# Side-chain swaps in a minibinder against ribosomal protein bS20

The starting design is an 81-residue minibinder whose two helices, joined by a short loop, lie along the helices of its target, the bacterial small ribosomal subunit protein bS20. All structures and effects on binding are computed, not measured.

Target: MANHPSALKRHRQSVKHRAQNIEMRAKVKAAIKKLKVAKKDDVANLLRQVSSLLHKAAQKGVIHKRNASRRISRLTKSTHKKAA

Starting design: MSEEEEEEEEEEEEEAKNQLPLILDMEEFLNILIKKLEKIVEESGGEDEEAKDLIRIAKQMQKVVKRMKKKALKKLKKLLA

Predicted structure:
Amino acid sequence: MANHPSALKRHRQSVKHRAQNIEMRAKVKAAIKKLKVAKKDDVANLLRQVSSLLHKAAQKGVIHKRNASRRISRLTKSTHKKAA
Amino acid sequence: MSEEEEEEEEEEEEEAKNQLPLILDMEEFLNILIKKLEKIVEESGGEDEEAKDLIRIAKQMQKVVKRMKKKALKKLKKLLA
Repeated sequence: MANHPSALKRHRQSVKHRAQNIEMRAKVKAAIKKLKVAKKDDVANLLRQVSSLLHKAAQKGVIHKRNASRRISRLTKSTHKKAA
Repeated sequence: MSEEEEEEEEEEEEEAKNQLPLILDMEEFLNILIKKLEKIVEESGGEDEEAKDLIRIAKQMQKVVKRMKKKALKKLKKLLA
């Protein structure tokens, strides 16, 4: 049964986005496991990793894309400055 | 309702469905991280300023995650209704 071309494109994009979210979830779950045994230095690194993933998730537009992206970018920059 | 508005709404609902589990995992990470950092600060007698700074950053991230969670749940409640 033929669908509109835009509906088919939306389906393929949805499958791609779901796969990307599953991959990001795996990274967050791995970060949680590492966090439970992490030393202080590793904690800061894990926070930076999850901050980057949060920034990517916010850019995909569930929430105020521009405001959330700018806020997370400031936090990421602050984290790098302190680590350096 | 135009086709563009229907497509945009469907895209937002599908993205909310895909993102909610990720948002929940990030919330769990931040809860555990803050609890661990608070213990580090307590054990240091309040002298670990780096751990205190990380707590401040993590709490700011919690605010972002909470907003994303609220929006995603609102989209999914609309979908389930």

Binder Met26, Phe29, Leu33 and Met61 cover a hydrophobic patch that includes target Leu35, Leu47, Val50 and Leu54. Around it, acidic binder residues pair with target Arg10, Arg18, Arg25, Lys40 and Lys82. Below, residues belong to the binder unless marked as the target's.

## A16M/L37F

In helix 1, Ala16 grazes target Val62 and Leu37 rests on target Val43. The variant is expected to be a far weaker binder than the start. No reliable pose emerges, so crowding by either larger side chain is only a guess.

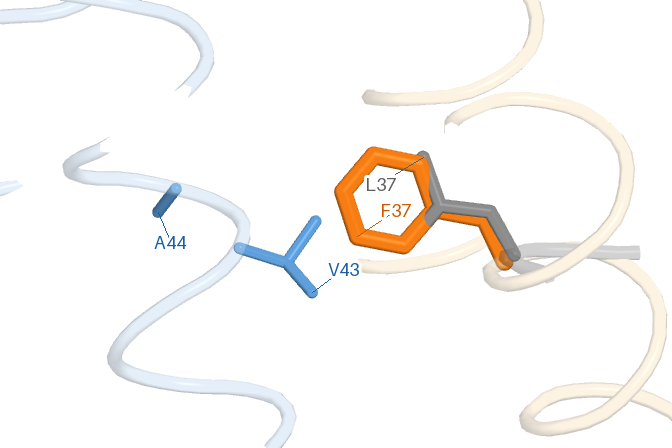
L37F overlaid on the earlier pose, with the old side chain gray, the new one orange, and target Val43 and Ala44 blue. Dashes in these pictures mark polar contacts in a single prediction; only those that persist from model to model count as bonds in the text.

## E14G/D25A

Glu14 and Asp25, in helix 1, form salt bridges with target Arg18 and Arg25, respectively. Replacing both is expected to make little difference. The bridges disappear, but Ala25 still touches target Val28, and a new bridge from Glu28 to target Lys29 may compensate.

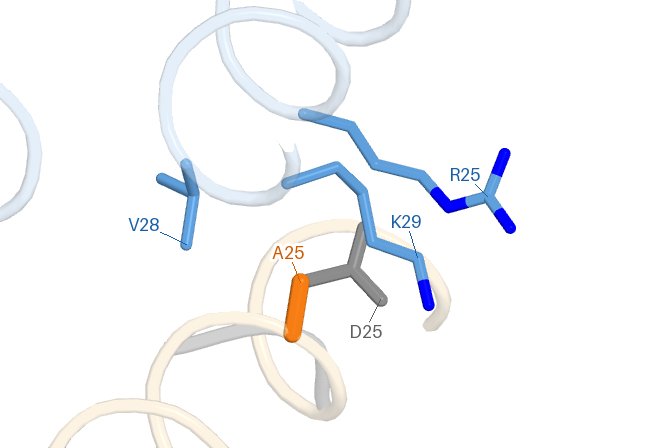
D25A beside target Arg25, Val28 and Lys29.

## L30V/K71N

Leu30 in helix 1 brushes target Leu47, while Lys71 in helix 2 lies against target Val62 and Ile63. Predicted binding stays about level. Neither replacement holds a steady contact, suggesting that the original ones contribute little.

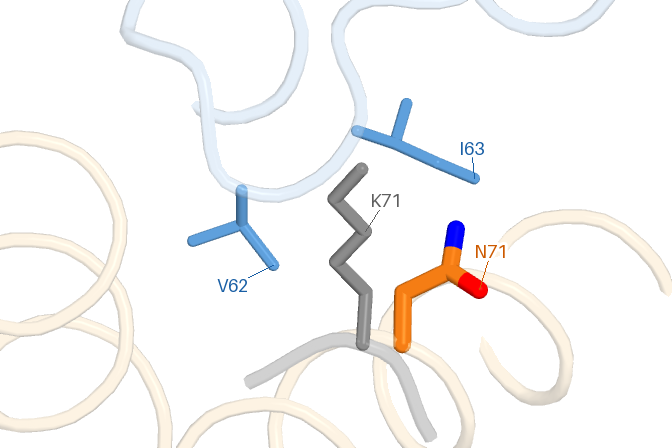
K71N near target Val62 and Ile63.

## L33E

Leu33, in helix 1, nestles among target Leu35, Val43 and Leu47. Glutamate here is expected to hurt severely. The binder can no longer be placed with confidence, probably because burying a charge among hydrocarbon side chains is costly.

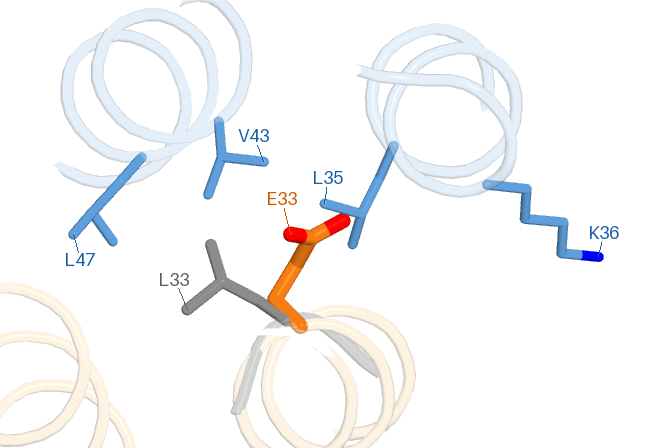
L33E overlaid on the earlier pose, with target Leu35, Val43 and Leu47.

## E7Q/F29H

In helix 1, Glu7 bonds to target Ser6 and Arg10, and Phe29 fills a pocket lined by target Ala31, Ile32, Leu35, Leu46, Leu47 and Val50. A much weaker binder is expected, with no dependable pose. Putting the smaller, polar histidine in that pocket is the likelier cause, although neither swap is tested alone.

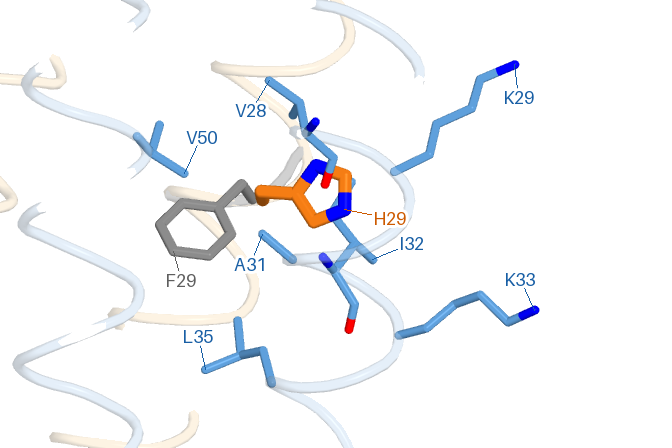
F29H overlaid on the earlier pose, with target Ala31, Ile32, Leu35 and Val50.

## P21K/M68T

Pro21 in helix 1 touches target Arg25, and Met68 in helix 2 contacts target Leu54, Ala57, Ala58 and Ile63. This variant is expected to be a stronger binder and becomes the running best, so both swaps carry forward. Lys21 still touches target Arg25 and Thr68 has no steady partner, while Glu8 gains a salt bridge to target Arg10 and Glu11 a hydrogen bond to target His11. Removing proline may make helix 1 more regular, but the credit cannot be assigned to either swap.

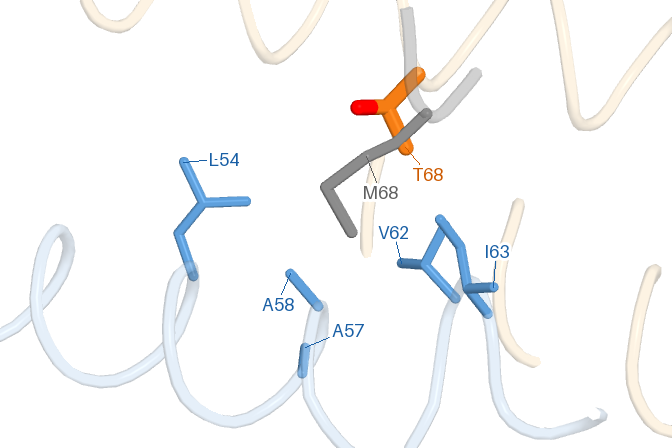
M68T with target Leu54, Ala57, Ala58 and Ile63.

## L22Y/M26Y

On helix 1, Leu22 meets target Met24 and Arg25, and Met26 meets target Val28, Leu53 and Leu54. The pair of swaps is expected to hurt badly. Both tyrosines reach more target residues, yet Glu11, Glu15 and Asn18 lose hydrogen bonds to the target. The bulky rings may pry the earlier part of the helix away.

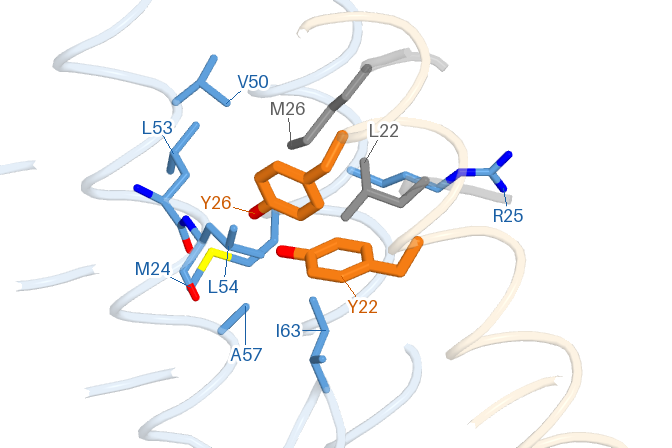
L22Y/M26Y among target Met24, Arg25, Leu53, Leu54 and Ile63.

## V65A

Val65, in helix 2, only skims target Leu54. Alanine is expected to be roughly neutral. Both Ala65 and Val64 settle against that leucine, so the helix seems to accommodate a smaller side chain.

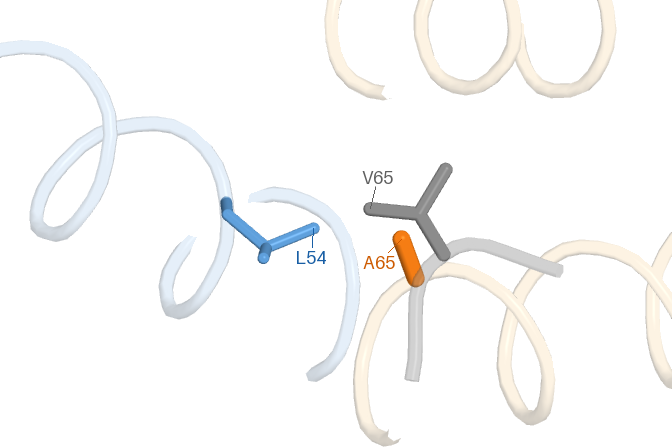
V65A next to target Leu54.

## A58F

Ala58, in helix 2, sits against target Leu47. The variant is expected to be a far weaker binder. Phe58 touches the same leucine, but the binder shifts and Asn18, Gln19 and Met26 lose contacts. There is probably too little room for a ring.

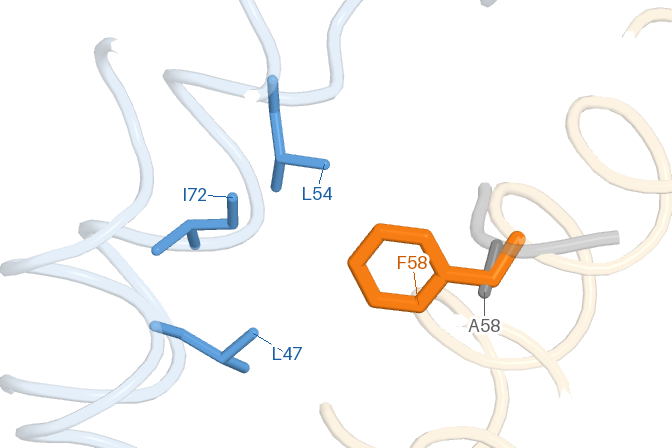
A58F with target Leu47, Leu54 and Ile72, the old binder overlaid on the new pose.

## E14G/L22A

In helix 1, Glu14 pairs with target Arg18, and Leu22 leans on target Met24 and Arg25. Together the swaps are expected to hurt. Ala22 keeps both neighbours, but the salt bridge goes and the pose moves. Since E14G was tolerated in an earlier pairing, the loss of leucine's bulk is the stronger suspect.

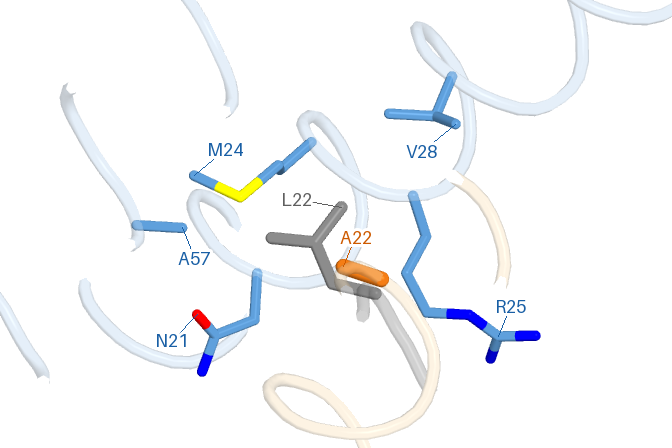
L22A facing target Met24 and Arg25.

## K36W

Lys36, in helix 1, hydrogen-bonds to the backbone of target Leu35, Lys36 and Ala38. Predicted binding falls steeply with tryptophan. The ring lies across target Ala38, Lys39, Lys40 and Val43 but makes none of those bonds. Lysine's amine probably suits the exposed carbonyls where the target helix ends.

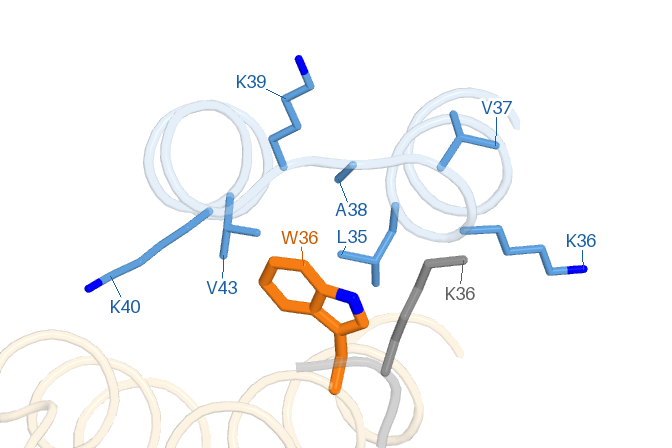
K36W beside target Leu35, Ala38, Lys40 and Val43.

## L54K

Leu54, in helix 2, contacts target Ala44. With lysine, a weaker binder is expected. Lys54 also reaches target Leu47, but Asp48 and Glu50 lose interactions with target Lys40. The longer side chain may disturb the fit around the binder's loop.

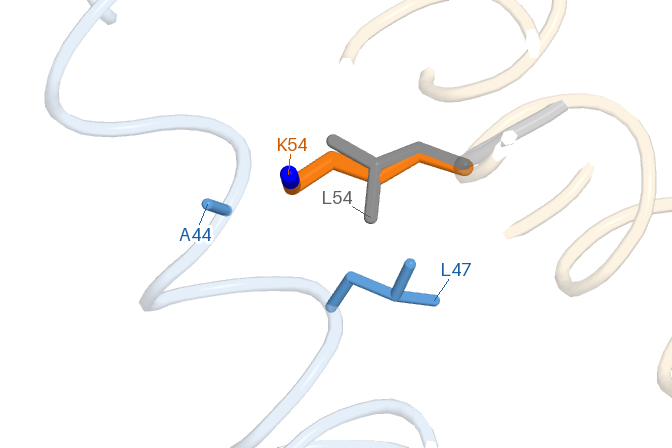
L54K with target Ala44 and Leu47, the old binder overlaid on the new pose.

## K21L/L54F

Lys21 in helix 1 lies along target Arg25, and Leu54 in helix 2 touches target Ala44. This combination is expected to hurt. Both contacts persist and Phe54 adds target Leu47, while Asp48 and Ala58 lose contacts. The resemblance to L54K suggests that position 54 resists larger residues, though K21L may contribute.

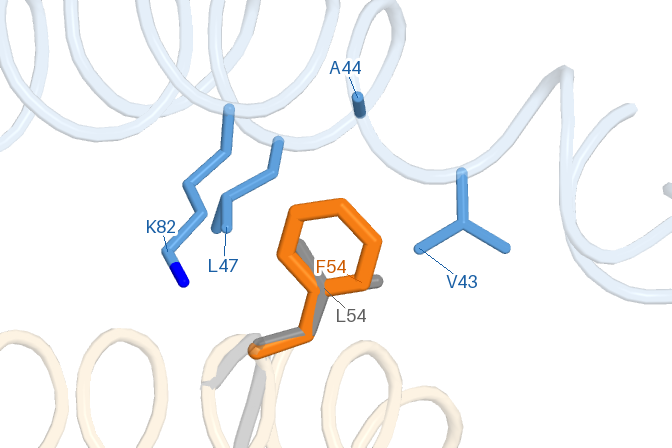
L54F with target Val43, Ala44, Leu47 and Lys82, the old binder overlaid on the new pose.

## N18Q/D25A

In helix 1, Asn18 makes a backbone hydrogen bond with target Asn21, and Asp25 pairs with target Arg25. The result is expected to be a much weaker binder. Both interactions vanish as the pose shifts, leaving Gln18 against target Ile22 and Ala25 against target Val28. The earlier tolerance of D25A casts suspicion on the longer glutamine, although that variant had a different background.

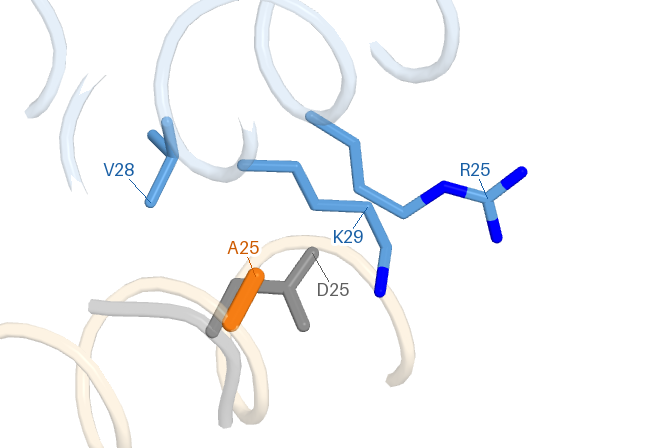
D25A with target Arg25, Val28 and Lys29.

## K21Q

Lys21, in helix 1, runs beside target Arg25. Glutamine is expected to leave binding much as it is. It adds a hydrogen bond to that arginine, which apparently counts for little, and lysine stays.

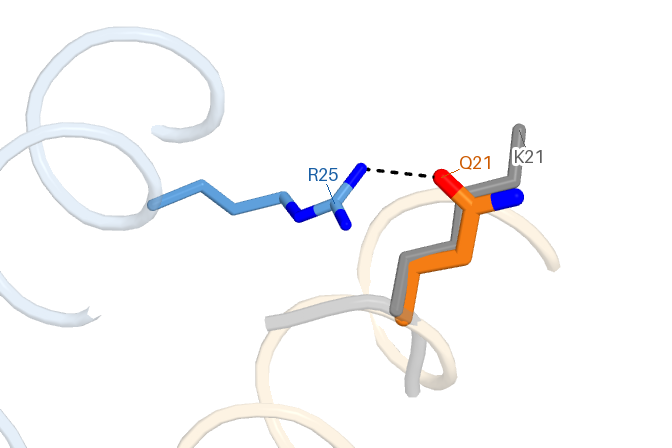
K21Q alongside target Arg25.

## K75Y

Lys75, late in helix 2, has no lasting contact with the target. The swap is expected to help, and it joins the running best. Tyr75 rests against target Arg66 and hydrogen-bonds to it, while Gln19 gains a bond to the backbone of target His64. A neutral ring with a hydroxyl plausibly suits arginine better than another positive charge does.

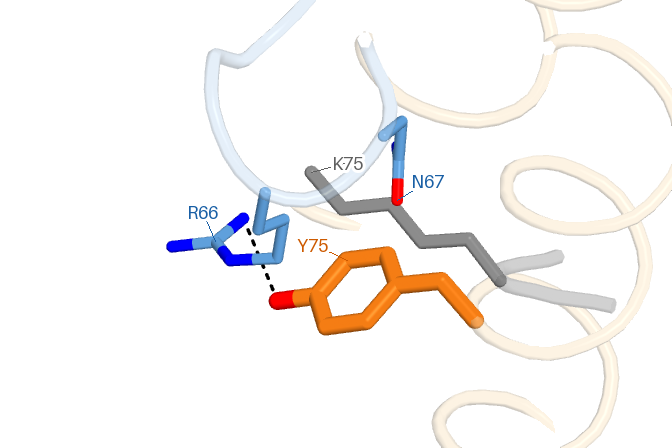
K75Y near target Arg66 and Asn67.

## N18D

Asn18, in helix 1, has a backbone hydrogen bond with target Asn21. No appreciable change in binding is expected from aspartate, and the swap is not kept. Asp18 retains the bond and adds a salt bridge to target Arg18, perhaps redundant because Glu14 already pairs there.

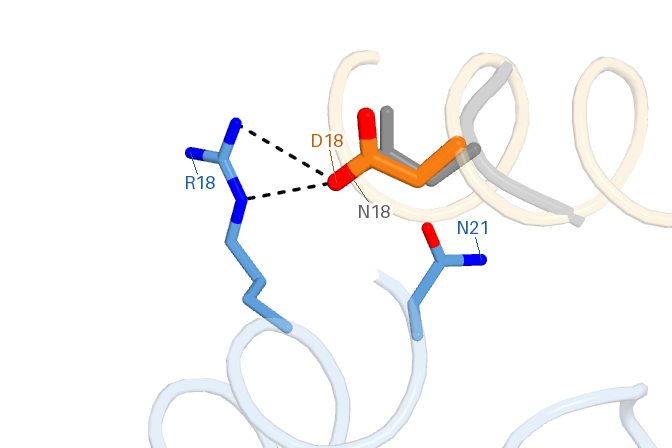
N18D with target Arg18 and Asn21.

## L22A/A72H

Leu22 in helix 1 now contacts target Met24, Arg25 and Ile63, while Ala72 in helix 2 just reaches target Asn67. The variant is expected to be a weaker binder. Ala22 retains only target Arg25, His72 grazes target Ile63, and Gln19 loses its hydrogen bonds. Both variants containing L22A decline, which implicates the missing leucine without isolating it.

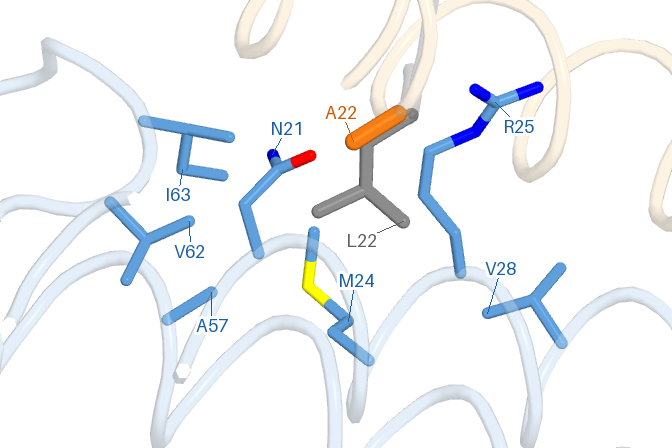
L22A with target Met24, Arg25 and Ile63.

## Q19M/A72H

Gln19 in helix 1 hydrogen-bonds to target Asn67 and the backbone of target His64, and Ala72 in helix 2 lightly touches the same asparagine. These swaps are expected to hurt. The binder moves, with Met19 scarcely reaching target Asn21 and His72 holding no steady contact. Methionine's inability to replace the amide's bonds may be responsible, but A72H, shared with the previous variant, could be too.

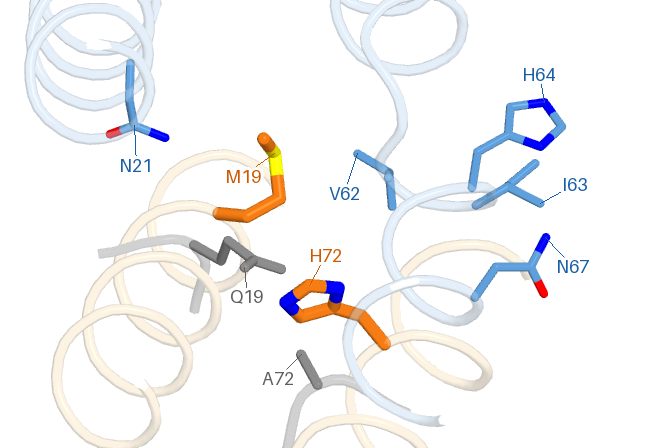
Q19M/A72H with target Asn21, Ile63, His64 and Asn67.

## The final design and what bS20 wants

The overall best design carries P21K/M68T/K75Y. Its interface is confidently modelled, and it is expected to be a stronger binder than the start.

Final design: MSEEEEEEEEEEEEEAKNQLKLILDMEEFLNILIKKLEKIVEESGGEDEEAKDLIRIAKQMQKVVKRTKKKALKYLKKLLA

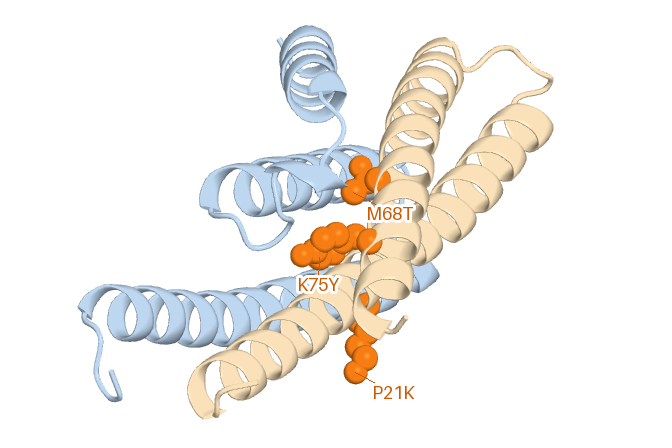
The final complex, with the target pale blue, the binder pale orange and the side chains changed by P21K/M68T/K75Y as orange spheres.

The predictions favor a closely fitted hydrophobic core, with Phe29 and Leu33 against the patch around target Leu35 and Leu47, flanked by medium-sized nonpolar residues at binder positions 22, 26, 37 and 54 and a small one at 58. Single swaps support this at 33, 54 and 58, while the other positions rest on paired swaps.

Around the core, they favor lysine at 36 to bond with the target backbone, tyrosine at 75 against target Arg66, and probably glutamine at 19. Position 18 accepts asparagine or aspartate. Position 21 accepts lysine or glutamine, and may be better without proline.

They disfavor charged or polar residues in the core and added bulk where the fit is already close. Extra contacts alone are a poor guide, since a side chain that touches more of the target can cost interactions elsewhere along the helices.